# Designing a minibinder against dihydrofolate reductase

Target, dihydrofolate reductase: MITFVWAEDENGLIGSKGNLPWHLPADMQFFKKVTLTGDVVMGRKTLESIPNPPLKNRKNIVLTSKHDLDFKEGVICHSKKEIMEEVKHSKKPLHVIGGVSLFKLFIDDVDMLYRTVIHDSFEGETYMPEIDYSEFELIEEEEGTVDVKNKYPHTFQIFKRK

Starting binder: MELSDEELAERFPDLIESYGEELEIFDIPPQETEEELREAARKLSRFTAPAIKERGLSAESAARLLRQAQEKRRRQ

Predicted starting complex, target first:
Amino acid sequence: MITFVWAEDENGLIGSKGNLPWHLPADMQFFKKVTLTGDVVMGRKTLESIPNPPLKNRKNIVLTSKHDLDFKEGVICHSKKEIMEEVKHSKKPLHVIGGVSLFKLFIDDVDMLYRTVIHDSFEGETYMPEIDYSEFELIEEEEGTVDVKNKYPHTFQIFKRK
Amino acid sequence: MELSDEELAERFPDLIESYGEELEIFDIPPQETEEELREAARKLSRFTAPAIKERGLSAESAARLLRQAQEKRRRQ
């Protein structure tokens, strides 16, 4: 099973200059809860954004074209085929956690979408690839709690491919 | 005027709590030295910068809040 896990603003923005334009701790907790159920796959830039890699208690798979990357705490793959071979006997979900090139690579294979929608607009240049939501069914939706730490209205959504 | 550590903790307890959660979410090891604390603050700044900017806080004040989150974690 392949999943996407991400957060976007109301226009589909997912990043600005390699960072999130928002601080939303509730989304960080949701990300942890979801990704702890399986393995994670990410691009090199996403790996570099993690404060203390690897993400613990999850197999970390990194897709890169570079053959000199040293990441002993996880698995380095150079193609979608290598990623699929790495997990072919796994009974756990494979969570695609970014970036854009990873989402594009798996868009035709993804079974479930774990989307956080932040109901606000931010400035940035990095957007989620277009998803044909007519191919998916919304199976769960939860409004996040707005408070001093979580100041933006936000909704957690789970979609399943029809 | 620069706020004292006590004033920062009184005005921004939410940021101290957020730092504590992020240290746990990312499994950042306890910091033993000032250099380790600065490195943790630098790594976390990718996530905290919008919150710090919105409150008009300096990077120095943010690091002082992170230190208080670390101290609170050690007492547990």

All structures and outcomes here are computed predictions, and none has been measured in the laboratory.

## Variant 1: F26Y

Binder F26, in helix 2, rests against target P51 and L55 and forms a backbone hydrogen bond with N52. What does tyrosine do here?

Prediction: The modelled interaction gets much weaker, and no reliable complex emerges. The added hydroxyl probably crowds this nonpolar patch or is buried without a partner. The starting design remains the running best.

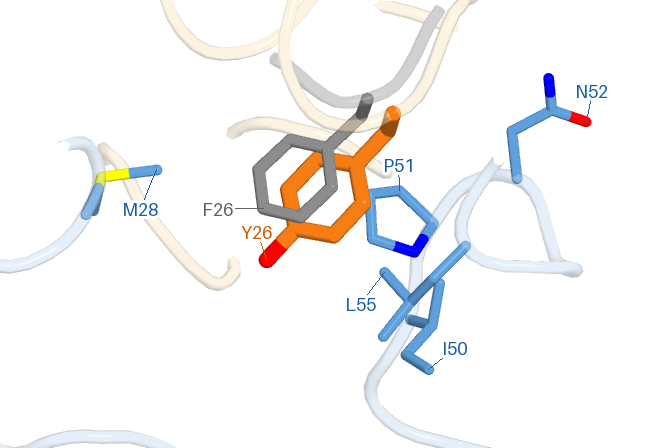
F26Y near target P51, N52 and L55, with the old side chain gray, the new one orange and target residues blue. Only one of the repeated predictions is pictured each time, with dashes for its possible hydrogen bonds; the text goes by what most predictions agree on, which may be fewer bonds.

## Variant 2: F47Y

Binder F47, in helix 3, nestles against target L20, M28 and P51. How does tyrosine fare at this site?

Prediction: Predicted binding is essentially unchanged. The ring keeps its neighbors, and a hydrogen bond forms to the target's S49 backbone, perhaps just repaying the cost of taking the hydroxyl out of water. F47 stays.

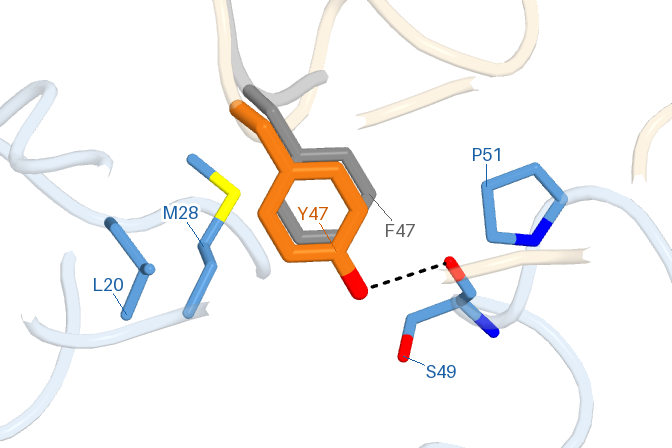
F47Y with target L20, M28, S49 and P51.

## Variant 3: I25K

Binder I25, in helix 2, lies against target M28, Q29 and K32. What follows from replacing it with lysine?

Prediction: Predicted binding is sharply reduced, and the binder's placement becomes uncertain. Lysine likely gives up snug hydrophobic packing while bringing positive charge close to target K32. I25 is retained.

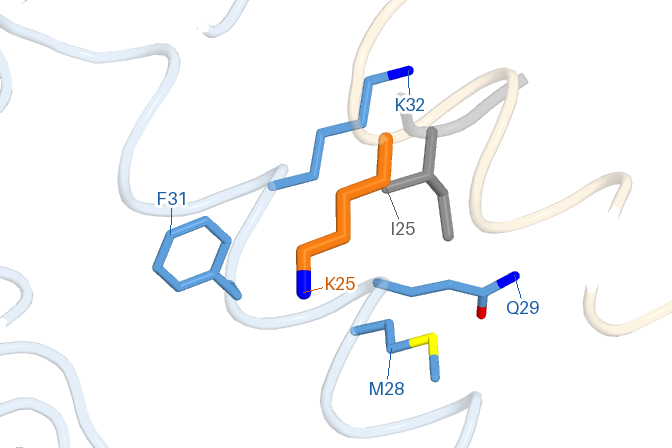
I25K beside target M28, Q29 and K32.

## Variant 4: E54I

Binder E54, in helix 3, leans on target K151 and forms a salt bridge with it. What happens with isoleucine?

Prediction: The replacement greatly weakens the modelled interaction, leaving no dependable binding arrangement. Isoleucine cannot pair with the lysine's charge, which suggests that nonpolar contact is not enough here. E54 stays.

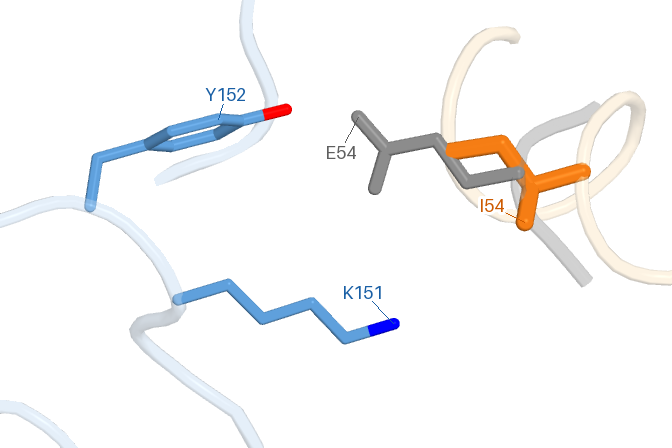
E54I near target K151 and Y152.

## Variant 5: E24I

Binder E24, in helix 2, only grazes target K32. What is the effect of isoleucine here?

Prediction: Predicted binding is greatly reduced, with no trustworthy placement of the binder. So light a contact hardly explains this, though the glutamate may attract K32 from a distance or stabilize its own helix. The replacement is dropped.

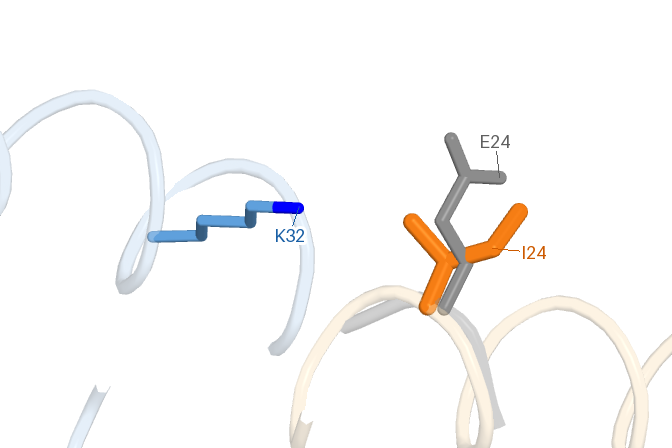
E24I next to target K32.

## Variant 6: E24Y

What if the same binder glutamate, at the edge of target K32, becomes tyrosine?

Prediction: The modelled interaction is far weaker, and the complex is again poorly defined. Both replacements remove the charge and add bulk, so either change could be responsible. The starting design is still the running best.

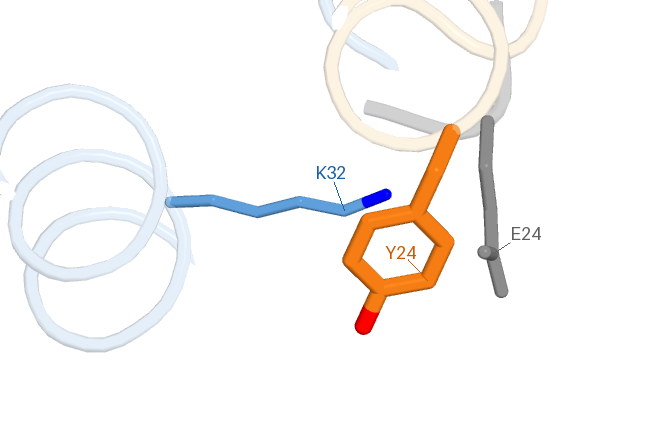
E24Y next to target K32.

## Variant 7: E21Q

Binder E21, in helix 2, makes a salt bridge with target K149. How does glutamine compare?

Prediction: Predicted binding is reduced, and no convincing complex forms in the model. Glutamine has nearly the same shape but is neutral, pointing to the negative charge as the useful feature. E21 is kept.

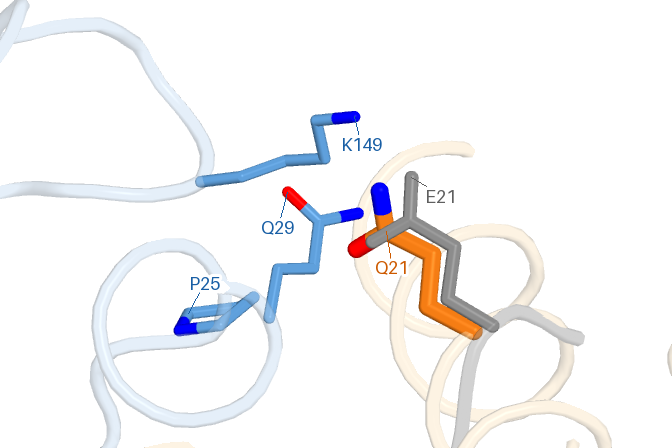
E21Q with target P25, Q29 and K149.

## Variant 8: R73K

Binder R73, in helix 4, has no lasting contact with the target. What does a switch to lysine bring?

Prediction: The modelled interaction gets stronger. K73 also stays clear of the target, while binder E24 gains a backbone hydrogen bond with target K32. Any effect is presumably indirect, as the contacts at position 73 offer no explanation. R73K becomes the running best.

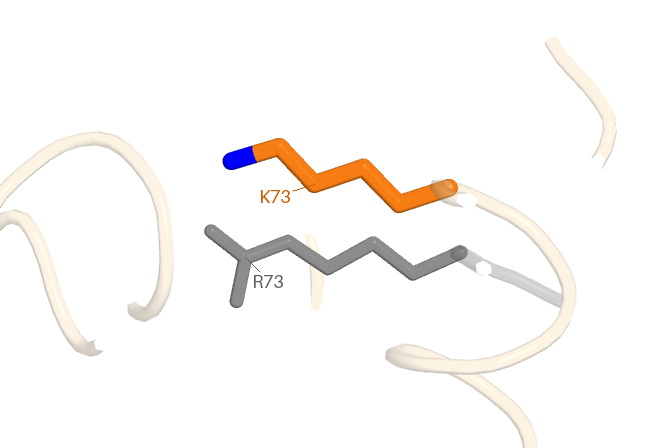
R73K, with no target residue close enough to draw.

## Variant 9: S61E

Binder S61, also in helix 4, makes no regular contact with the target. What comes of placing glutamate there?

Prediction: Predicted binding holds about level. E61 finds no target partner either, so its charge probably just faces solvent. The running best keeps S61.

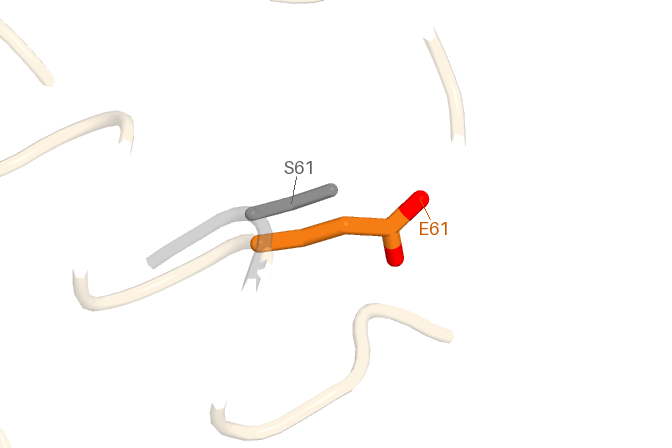
S61E, with no target residue near enough to show.

## Variant 10: E17D

Binder E17, in helix 2, lies along target K149 and forms a salt bridge with it. What happens with aspartate?

Prediction: The modelled interaction gets weaker. D17 merely brushes K149 and the salt bridge is gone, although binder R46 gains a backbone-to-backbone hydrogen bond with target L20. The charge is the same, so the shorter reach is the likely cause. E17 stays.

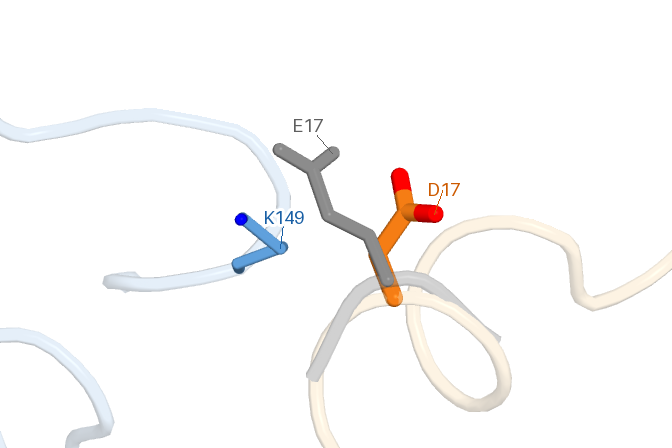
E17D beside target K149.

## Variant 11: A49G

Binder A49, in helix 3, does not consistently touch the target. How does glycine affect the design?

Prediction: Predicted binding is improved. G49 makes no steady contact itself, but binder F26 now meets target M28 and binder T48 meets target H23, while the backbone bond between binder E24 and target K32 disappears. Glycine usually destabilizes helices, yet losing the methyl group may let this one settle differently. A49G joins R73K in the running best.

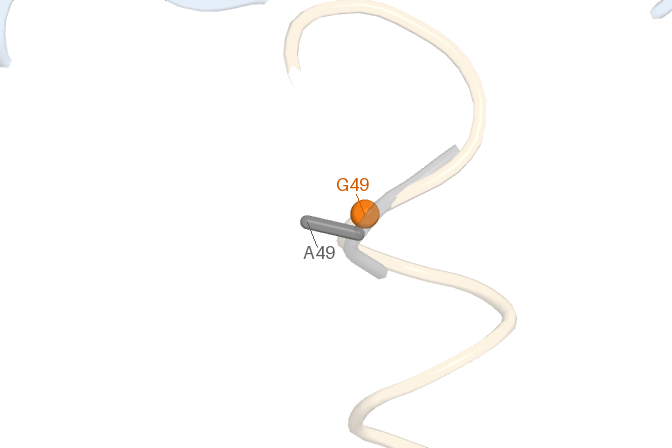
A49G, with no target residue within drawing range.

## Variant 12: E22Y

Binder E22, in helix 2, hydrogen-bonds to target H23 and touches M28. What does tyrosine make of this position?

Prediction: The replacement strengthens the modelled interaction. Y22 keeps the hydrogen bond and spreads against target H23, P25 and M28, so the ring probably covers this surface better while still offering a polar tip.

Binder S18 and E21 gain hydrogen bonds to target H23 and Q29 respectively, and binder E24 recovers its backbone bond with target K32. Binder E17, T48 and E54 lose their packing against target K149, H23 and K151 respectively. E22Y is carried forward, making the running best E22Y+A49G+R73K.

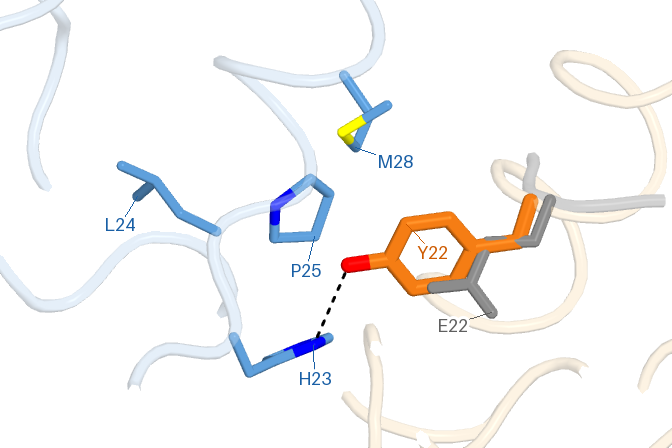
E22Y with target H23, P25 and M28.

## Variant 13: P29L

Binder P29, in the loop after helix 2, has only a glancing contact with target N52. What does leucine do?

Prediction: There is no appreciable change in predicted binding. L29 has no stable target contact, and binder D27 picks up a salt bridge with target K32. The position seems peripheral, and P29 stays.

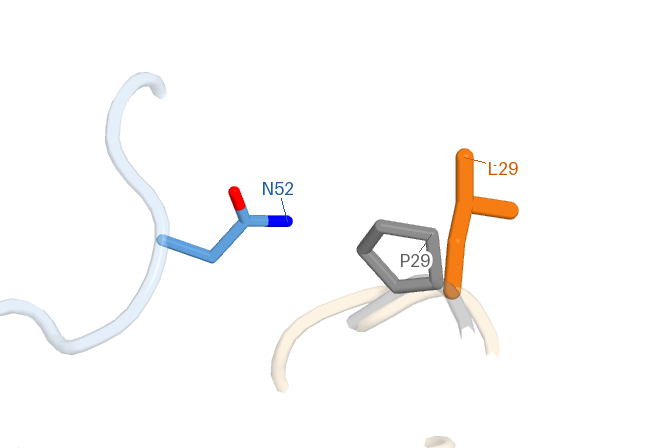
P29L near target N52.

## Variant 14: E21D

Binder E21 now has a hydrogen bond to target Q29 as well as its salt bridge with K149. How does aspartate perform?

Prediction: The modelled interaction stays about as strong. D21 keeps the salt bridge but loses the Q29 bond. Binder D27 pairs with target K32, while binder I25 stops packing against that lysine. Together with E21Q, tested on an earlier design, this suggests that charge matters more than length here. E21 remains.

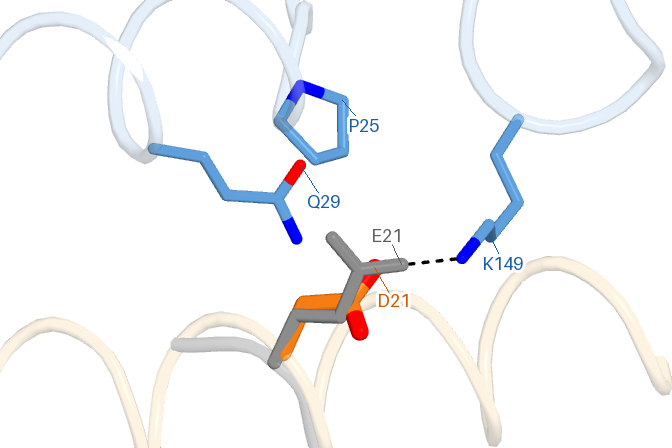
E21D with target P25, Q29 and K149.

## Variant 15: R46K

Binder R46, in helix 3, lies across target N19, L20 and S49 and hydrogen-bonds to S49. What changes with lysine?

Prediction: Predicted binding is much the same. K46 hydrogen-bonds to target N19 and rests against S49, and binder D27 forms a salt bridge with target K32. Either long, basic side chain appears able to find a polar partner here. The running best retains R46.

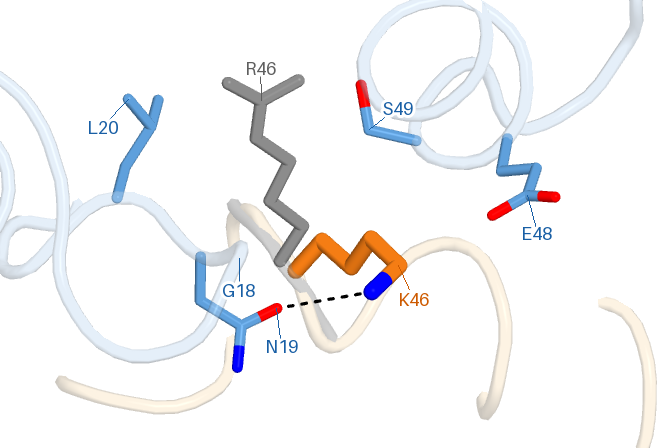
R46K among target N19, L20 and S49.

## Variant 16: L15A

Binder L15, in helix 2, has no persistent contact with the target. What happens when it becomes alanine?

Prediction: The modelled interaction gets much weaker. A15 makes no steady contact either, but the interface shifts. Target K151 trades its salt bridge with binder E54 for one with binder D14, and binder I25 loses its packing against target K32. Binder E17 and E21 settle against target K149 and P25 respectively. Leucine may support the binder's own fold, holding the contacting helices in place. L15 is kept.

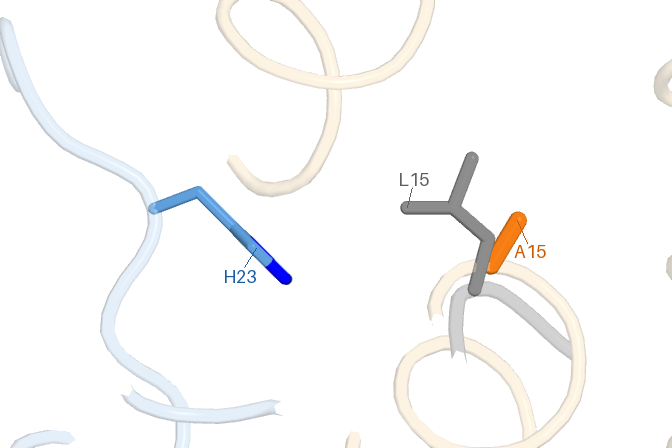
L15A near target H23.

## Variant 17: L44P

Binder L44, in helix 3, sits against target P51. What is the effect of proline?

Prediction: Predicted binding is heavily reduced, and the model yields no credible complex. Proline removes leucine's nonpolar reach and, lacking a backbone NH, probably also distorts the helix. L44 stays.

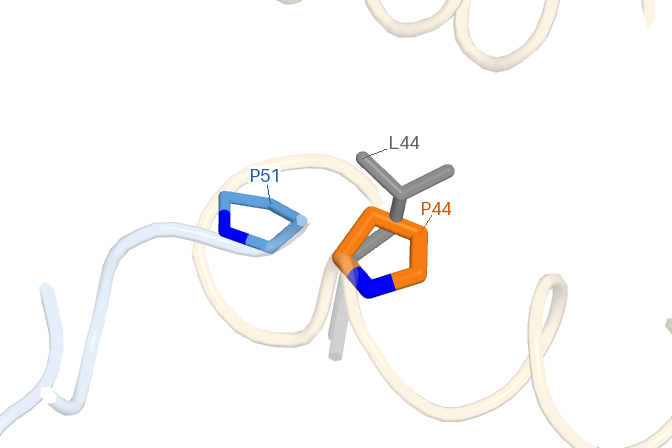
L44P beside target P51.

## Variant 18: L44A

What if binder L44, with that same contact to target P51, becomes alanine?

Prediction: The modelled interaction is much weaker. A44 no longer holds contact with P51, which binder Y22 and I28 now touch. Binder Y22 loses its hydrogen bond and packing with target H23, binder T48 moves against that histidine, and binder E21 loses its bond to target Q29. Since alanine suits helices, the two results at this position suggest that leucine's hydrophobic bulk matters in itself. The replacement is dropped.

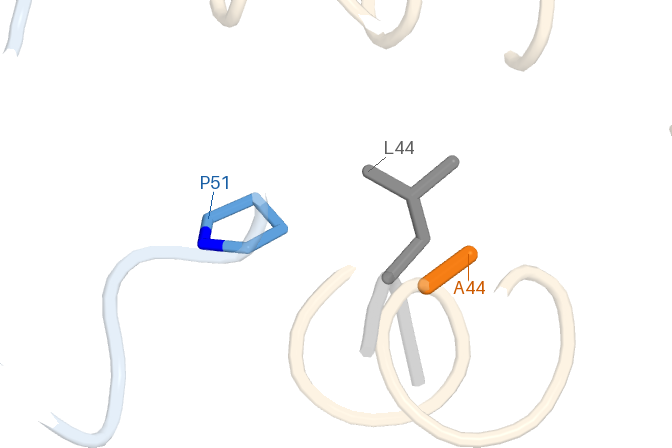
L44A beside target P51.

## What does this target want from a binder?

The best design overall is E22Y+A49G+R73K, with a confidently modelled interface and predicted binding far better than that of the starting design.

Final binder: MELSDEELAERFPDLIESYGEYLEIFDIPPQETEEELREAARKLSRFTGPAIKERGLSAESAARLLRQAQEKKRRQ

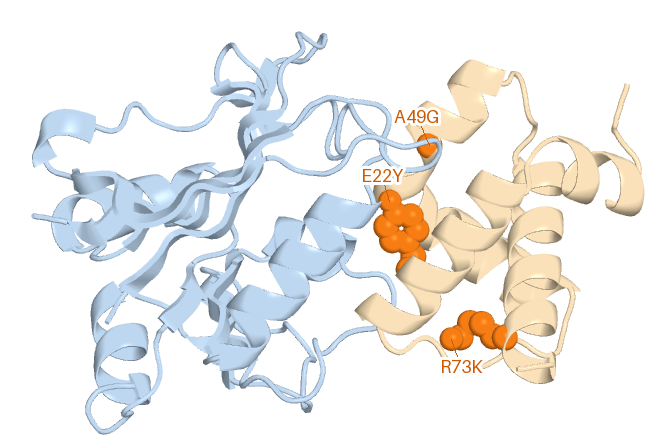
The final complex, with the target pale blue, the binder pale orange and the side chains that differ from the start shown as orange spheres.

The predictions favor a hydrophobic center, with binder I25, F26, L44 and F47 covering target L20, M28, P51 and L55. Next to it, they favor tyrosine at binder position 22, whose ring lies against target H23, P25 and M28 while hydrogen-bonding to H23. Binder position 47 accepts phenylalanine or tyrosine, and position 46 takes arginine or lysine near target N19 and S49.

Around that center, the predictions favor acidic side chains near the target's lysines: binder E54 for K151, glutamate or aspartate at 21 for K149, and E24 near K32. Glutamate is preferred to aspartate at binder position 17, although its salt bridge is absent from the final model. Residues without direct contact count too, with binder L15, G49 and K73 all favored for reasons that are probably indirect.

The changes to avoid, going by these predictions, are a hydroxyl on binder F26, a positive charge at 25, neutral replacements for the acids at 21, 24 and 54, proline at 44, and shrinking the leucines at 15 or 44.